Target, an Asp23/Gls24 family envelope stress response protein from Bacillaceae: MSEGALLRVGDISTLGKVEIAPEVLEVIASIAAEKVPGVASMRGNFASDVAERLGKKTHGKGIKLELSEKAVDIEVYIVITFGYTIPTIAKQLQEHVKQAIETMTGIRISQVNVHVVGVNTIPAAEGQKAEDTE

Starting design, a 74-residue minibinder: MIELKDLEKYKDKFPLAYQRAANLIELSDKFLPDAKVSYVEEDNILKIILQLSENSKIEAYAKDGIIYIELKED

Computed backbone of the complex, before any changes:
């Protein structure tokens, strides 16, 4: 069974018509979300967790797309790093994911909904991150 | 990592792919610092490649006025 069907986007795109594989959106969203300070990891589903334990790459971890007639909604499932506040992470994550997808594709994202499914206590050596604040 | 000026020779021949290259370089710089942008010309198509890992990449190209963006693994 092929998941190679392309999501057609671009009736409203100023860059022309765009046909994009849905898994591309999932991968971009997952990577952008992982870069937000305070996100410890993306929550995988059972199949992707098994693949990772076997050493296989997984992409789009923690992302579900909800497609409607004129909108793309994104559900994001994360484990946060202890010591960060959920409202702050959620707002930054929503902005980063939306921006990354819109930059790549021109697709307008209606909503990015963030689901915190766990908290990770990080080993001290990797738990400190310089925040890029002015 | 390539810069958009490295693709300037393709701007007139592949304008849609050139625009995608600009977008992918921006995406890489802002959100995907570990990814590498490259390109290949084959079969009269300029394909812009964003390498995500050793075995995974996003390919963007334009054909007949339609922009295709695909995930390739392995």
């Amino acid at each position: 069974m092929s998941e190679g069907a392309l999501l057609r986007v671009g009736d409203i795109s100023t860059l022309g018509k765009v046909e994009i594989a849905p898994e591309v959106l999932e991968v971009i969203a997952s990577i952008a979300a992982e870069k937000v300070p305070g996100v410890a990891s993306m929550r995988g589903n059972f199949a992707s967790d098994v693949a990772e334990r076997l050493g296989k790459k997984t992409h789009g971890k923690g992302i579900k797309l909800e497609l409607s007639e004129k909108a793309v909604d994104i559900e994001v499932y994360i484990v946060i790093t202890f010591g960060y506040t959920i409202p702050t992470i959620a707002k930054q994550l929503q902005e980063h994911v939306k921006q990354a997808i819109e930059t790549m594709t021109g697709i307008r994202i209606s909503q990015v909904n963030v689901h915190v499914v766990g908290v990770n206590t990080i080993p001290a050596a990797e738990g400190q991150k310089a925040e890029d604040t002015e | 990592m390539i810069e958009l000026k490295d693709l300037e020779k393709y701007k007139d021949k592949f304008p849609l792919a050139y625009q995608r290259a600009a977008n992918l370089i921006e995406l890489s710089d802002k959100f995907l610092p570990d990814a590498k942008v490259s390109y290949v010309e084959e079969d009269n198509i300029l394909k812009i490649i964003l390498q995500l890992s050793e075995n995974s990449k996003i390919e963007a190209y334009a054909k007949d006025g339609i922009i295709y963006i695909e995930l390739k693994e392995d």

The site is a largely nonpolar helical surface beside an exposed strand. The binder's fourth strand pairs with that strand, with backbone hydrogen bonds from binder I67 and I69 to target K17, E19 and A21. The binder's second helix covers target I28, A100, T103 and M104, while I58, on its third strand, meets target V24 and I28.

All structures and outcomes here are computed predictions that no experiment has verified. Each mutant is built on, and compared with, the best design so far, called the template.

## Mutant 1: L24R + I69S

The L24R + I69S variant shows greatly reduced predicted binding. In the template, binder L24 rests against target M104, and binder I69 reaches from the paired strand to target V18, I20, V24 and M104. The mutant cannot be placed reliably on the target, so its contacts are unknown. A charge beside methionine and a small polar group in a greasy pocket could each be costly, and this pair does not separate them. The starting design remains the template.

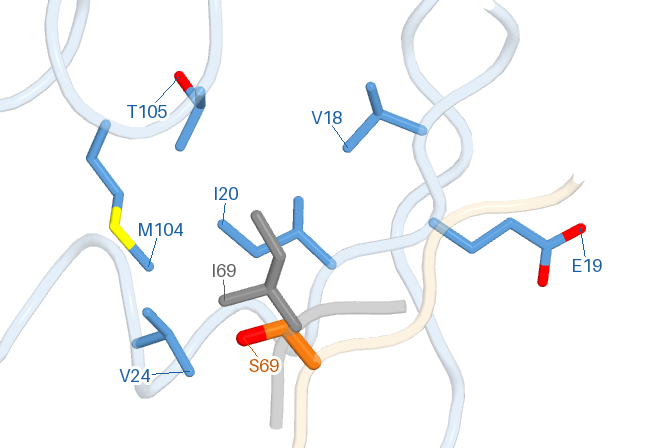
I69S, laid onto the template's pose near target V18, I20, V24 and M104, with the old side chain gray, the new one orange and target residues blue. Here and below, any dashes link polar atoms that lie close in one sampled model; the discussion ignores those that don't recur across predictions.

## Mutant 2: D74E

Here is what D74E does in the model: it leaves affinity about the same. The binder's last residue keeps its negative charge and grows by a methylene, and neither version holds a lasting contact with the target. Elsewhere, the salt bridge from binder D34 to target K35 disappears, which suggests that it contributes little. The mutation is not kept.

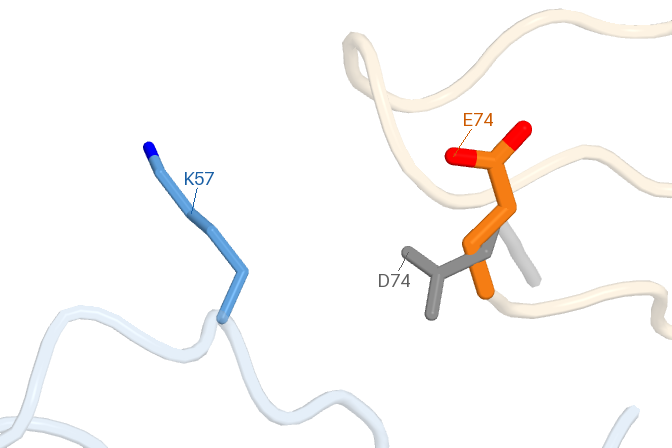
D74E, shown with target K57.

## Mutant 3: A60S

With A60S, the binder is predicted to outperform the template. Position 60 lies on the binder's third strand, and neither alanine nor serine engages the target consistently. The visible change is elsewhere, as binder I69 now also touches target T105. The added hydroxyl may shift how the sheet sits, but the contacts do not establish a cause. A60S enters the template.

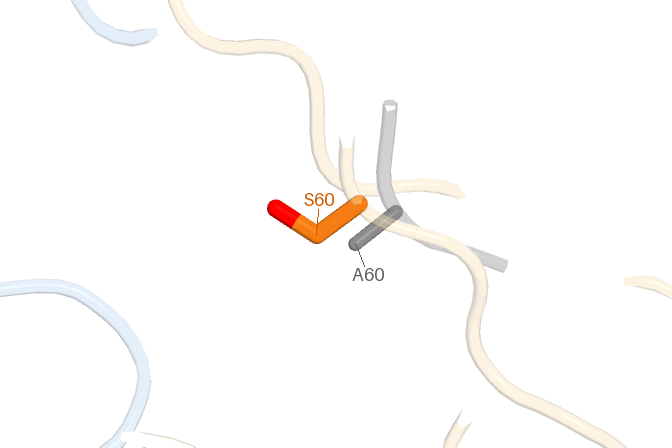
A60S, with no target residue close enough to be drawn.

## Mutant 4: L32I

The L32I variant shows essentially unchanged predicted binding. Binder L32, in the loop after the second helix, leans on target I31. Isoleucine, equally nonpolar but branched closer to the backbone, keeps that contact and also reaches target I28. The extra reach brings no clear benefit, and the template keeps leucine.

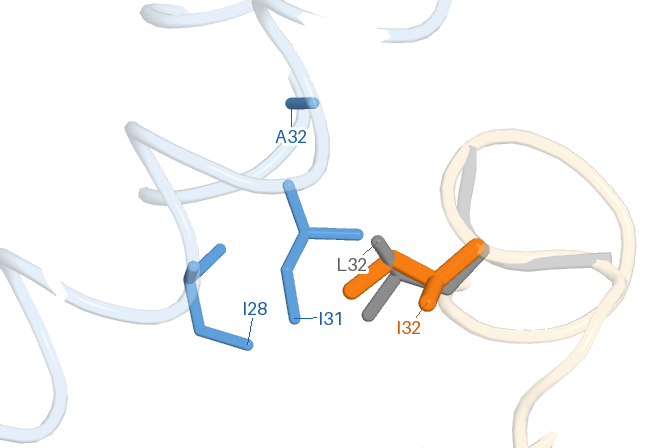
L32I, shown with target I28, I31 and A32.

## Mutant 5: R20M

In the model, R20M raises affinity. Binder R20, on the second helix, donates a hydrogen bond to the backbone of target M104, whereas methionine only grazes target L15 and M104. Binder N23 takes over, bonding to the M104 backbone and lying against that residue, while binder I69 loses touch with target M104 and T105.

A plausible reading is that an uncharged side chain suits this nonpolar neighborhood and lets the short asparagine supply the hydrogen bond. R20M joins A60S in the template.

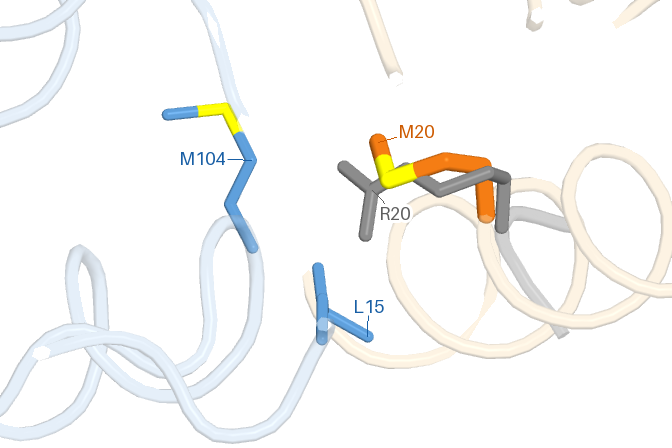
R20M, shown with target L15 and M104.

## Mutant 6: L27F + S56L

Carrying L27F + S56L, the binder is expected to outperform the template. On the binder's second helix, F27 keeps leucine's contacts with target I28, A100 and M104 and extends to target I31. On the third strand, L56 meets target H59, which serine did not engage. Around them, binder F31 gains target A32, binder I58 trades target I28 for M104, and binder I69 recovers target T105.

Both mutations add nonpolar surface that could be buried on binding, but arriving together, neither can claim the gain. Both are carried forward.

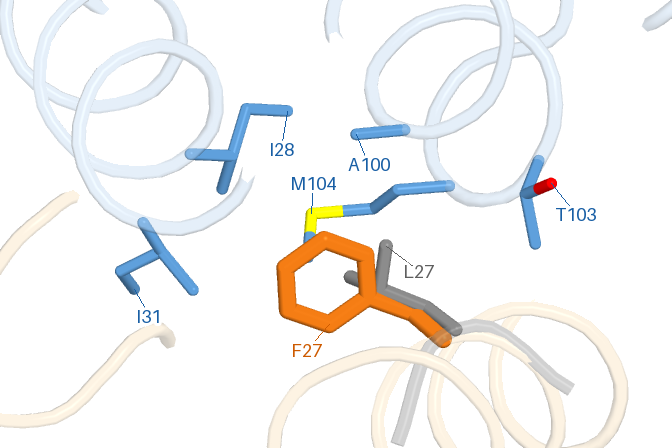
L27F, shown with target I28, I31, A100, T103 and M104.

## Mutant 7: L24F

The L24F variant shows about the same predicted binding as the template. Leucine and phenylalanine at this binder helix position both rest against target M104. The flexible methionine seems to accept either nonpolar shape, and the larger ring finds no further partner. L24 stays.

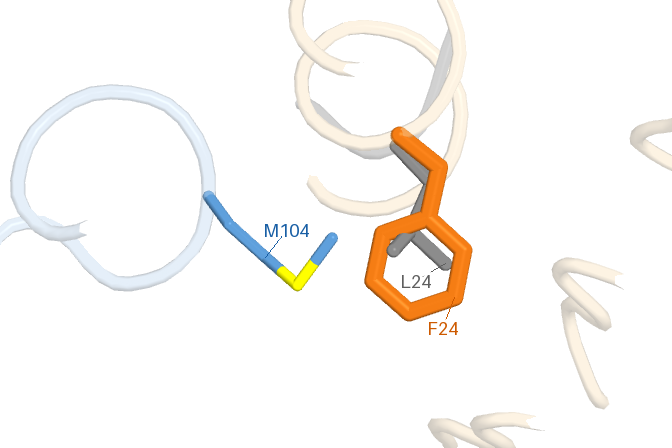
L24F, shown with target M104.

## Mutant 8: K57R

Computed affinity holds steady with K57R. Binder position 57 lies between L56 and I58, which both touch the target, but strand side chains alternate in direction, so it probably points away. Neither lysine nor arginine forms a persistent contact, and the charge is conserved. The template is unchanged.

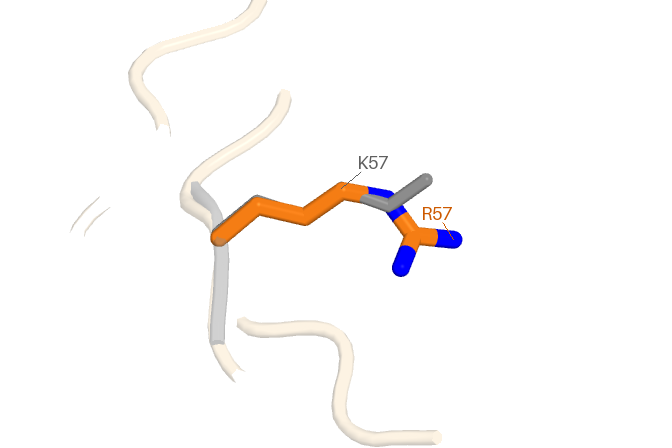
K57R, with no target residue near enough to appear.

## Mutant 9: F27G

With F27G, the binder is predicted to perform like the template. The ring's contacts with target I28, I31 and A100 vanish, and glycine only brushes target T103 and M104. The hydrogen bond from binder N23 also goes, as do the contacts of binder F31 with target A32 and binder I58 with target M104. In exchange, binder F31 reaches target T103, binder L32 reaches target M104, and the salt bridge from binder D34 to target K35 returns.

This rearrangement may compensate for the missing ring, and it cautions against crediting F27 alone for the gain in mutant 6. The template retains F27.

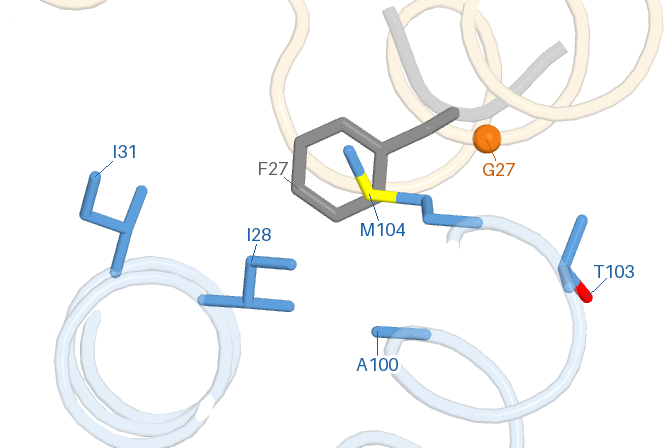
F27G, shown with target I28, I31, A100, T103 and M104.

## Mutant 10: L24F + L32A

The L24F + L32A variant shows no clear change in predicted binding. Binder F24 again lies against target M104, as leucine does. In the loop, alanine is too short to hold the contact that binder L32 makes with target I31, but binder L52 now touches that residue, perhaps covering the same nonpolar patch. Neither mutation is kept.

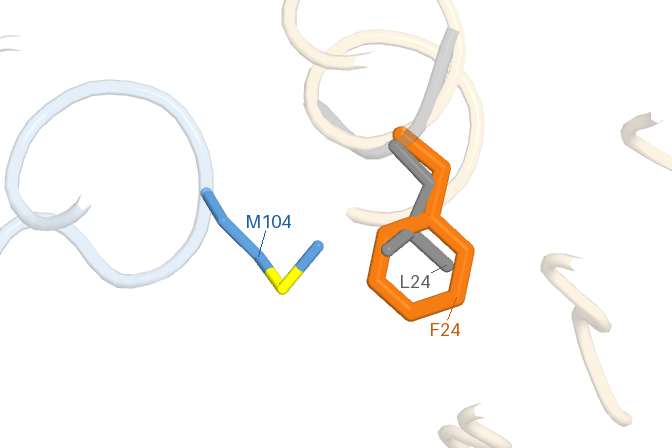
L24F, shown with target M104 in the double mutant.

## Mutant 11: L32A

On its own, L32A leaves modelled affinity about where it is. Binder position 32 again lets go of target I31, and binder L52 again steps in. Together with mutant 7, this indicates that the previous result does not hide a gain canceling a loss, since each mutation is also neutral alone. The template stands.

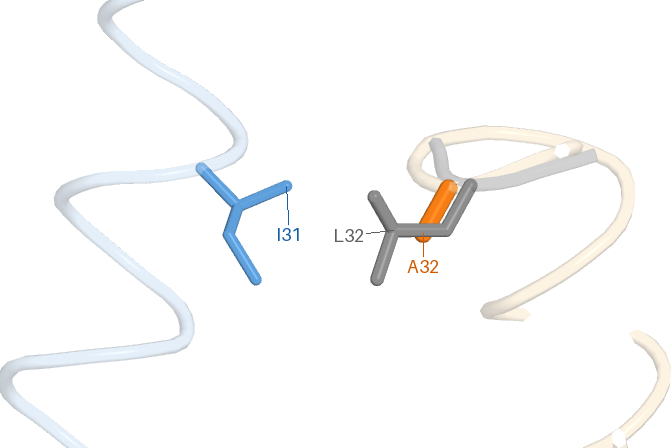
L32A, shown with target I31.

## Mutant 12: L32K

Given L32K, the binder is expected to perform on a par with the template. Lysine keeps leucine's contact with target I31, presumably through its hydrocarbon stem while the charged tip stays in water. Binder L52 also touches target I31, and binder F31 gains target K35. Tolerance of isoleucine, alanine and lysine suggests that position 32 sits at a forgiving rim. L32 is retained.

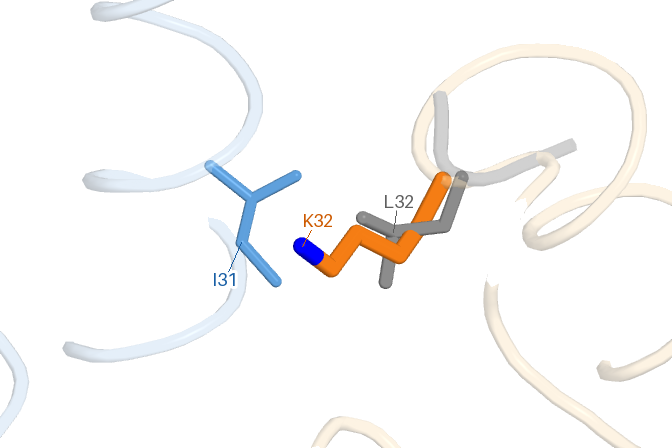
L32K, shown with target I31.

## Mutant 13: I69K

The I69K variant shows sharply reduced predicted binding. Binder I69 nestles among target V18, I20, V24 and T105, and of these lysine keeps only I20, although the backbone hydrogen bonds to target E19 and A21 survive. The binder's helix loosens too: N23 loses both its hydrogen bond and its packing with target M104, and E26 leaves target T103.

The likely cause is that this pocket needs a nonpolar filling, which strand pairing cannot replace. That also fits mutant 1, where serine occupies this position, though L24R may contribute there. I69 stays.

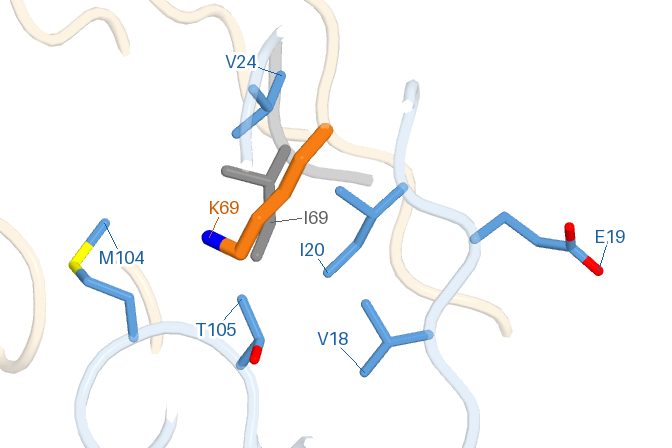
I69K, shown with target V18, E19, I20, V24, M104 and T105.

## Mutant 14: I58F

In the model, I58F lowers affinity. Binder I58, on the third strand, touches target V24 and M104. Phenylalanine keeps those and adds target V27 and I28, yet the hydrogen bond from binder N23 to the target M104 backbone is lost. That bond also disappears in mutant 9 without penalty, so its loss is an incomplete explanation. The ring may be too bulky for this central spot, despite touching more of the target. The template keeps I58.

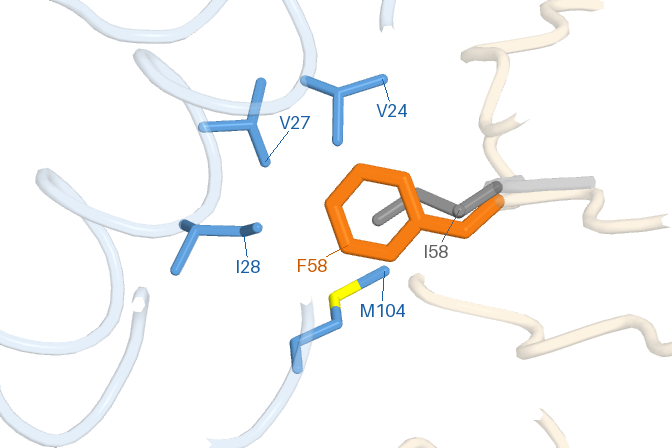
I58F, shown with target V24, V27, I28 and M104.

## Mutant 15: L56Y + E73T

With L56Y + E73T, the binder is predicted to underperform the template. Both positions face target H59. Tyrosine preserves the contact made by binder L56, but on the fourth strand, the hydrogen bond from binder E73 gives way to a glancing touch from the shorter, uncharged threonine. Losing that bond is a plausible cause, though a poorer fit of tyrosine cannot be excluded. Neither mutation is adopted.

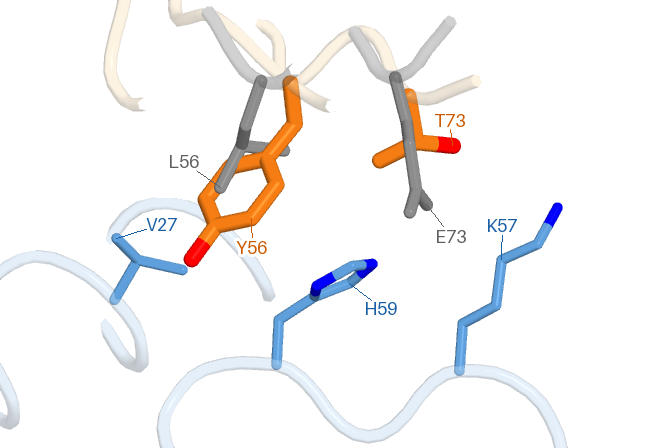
L56Y + E73T, shown with target V27, K57 and H59.

## Mutant 16: E70D

The E70D variant shows predicted binding much like the template's. Binder E70, on the fourth strand, only skims target A21 and V24, and aspartate does the same while also brushing target L6. Shortening a side chain so lightly involved, with its charge intact, appears to matter little. E70 stays.

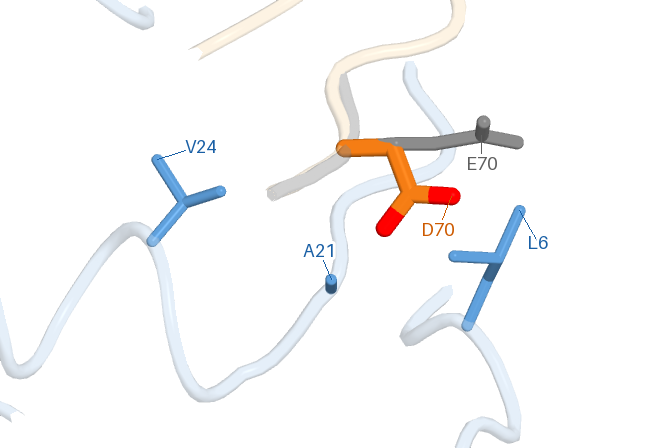
E70D, shown with target L6, A21 and V24.

## The resulting design

The best design is mutant 6, which carries R20M + L27F + S56L + A60S. It is predicted to bind far better than the starting design, and its modelled interface is confident.

Final sequence: MIELKDLEKYKDKFPLAYQMAANLIEFSDKFLPDAKVSYVEEDNILKIILQLSENLKIESYAKDGIIYIELKED

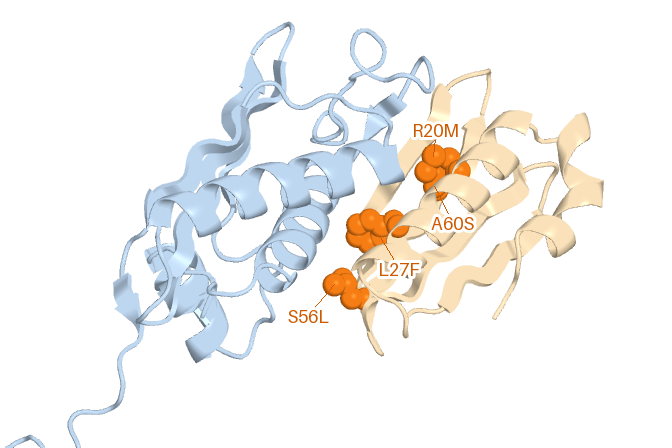
The final complex, with the target pale blue, the binder pale orange and side chains that differ from the start as orange spheres.

## What this target wants

The predictions favor a binder strand that pairs, through positions 67 and 69, with the backbone of target K17, E19 and A21, backed by closely fitted nonpolar side chains. Binder position 69 is best left as isoleucine in the pocket of target V18, I20 and V24, avoiding charge and probably small polar residues. Position 58 prefers isoleucine to a bulky ring against target V24 and M104.

On the binder's helix, the predictions favor methionine over arginine at 20, with N23 bonding to the target M104 backbone, and accept leucine or phenylalanine at 24. F27 and F31 cover the patch around target A100, though the ring at 27 is dispensable. Near target H59, the favored pairing is nonpolar L56 with hydrogen-bonding E73, and replacing them together with tyrosine and threonine is best avoided. Serine is preferred to alanine at 60, for unclear reasons. Position 32 accepts varied side chains, and conservative swaps at 57, 70 and 74 make little predicted difference.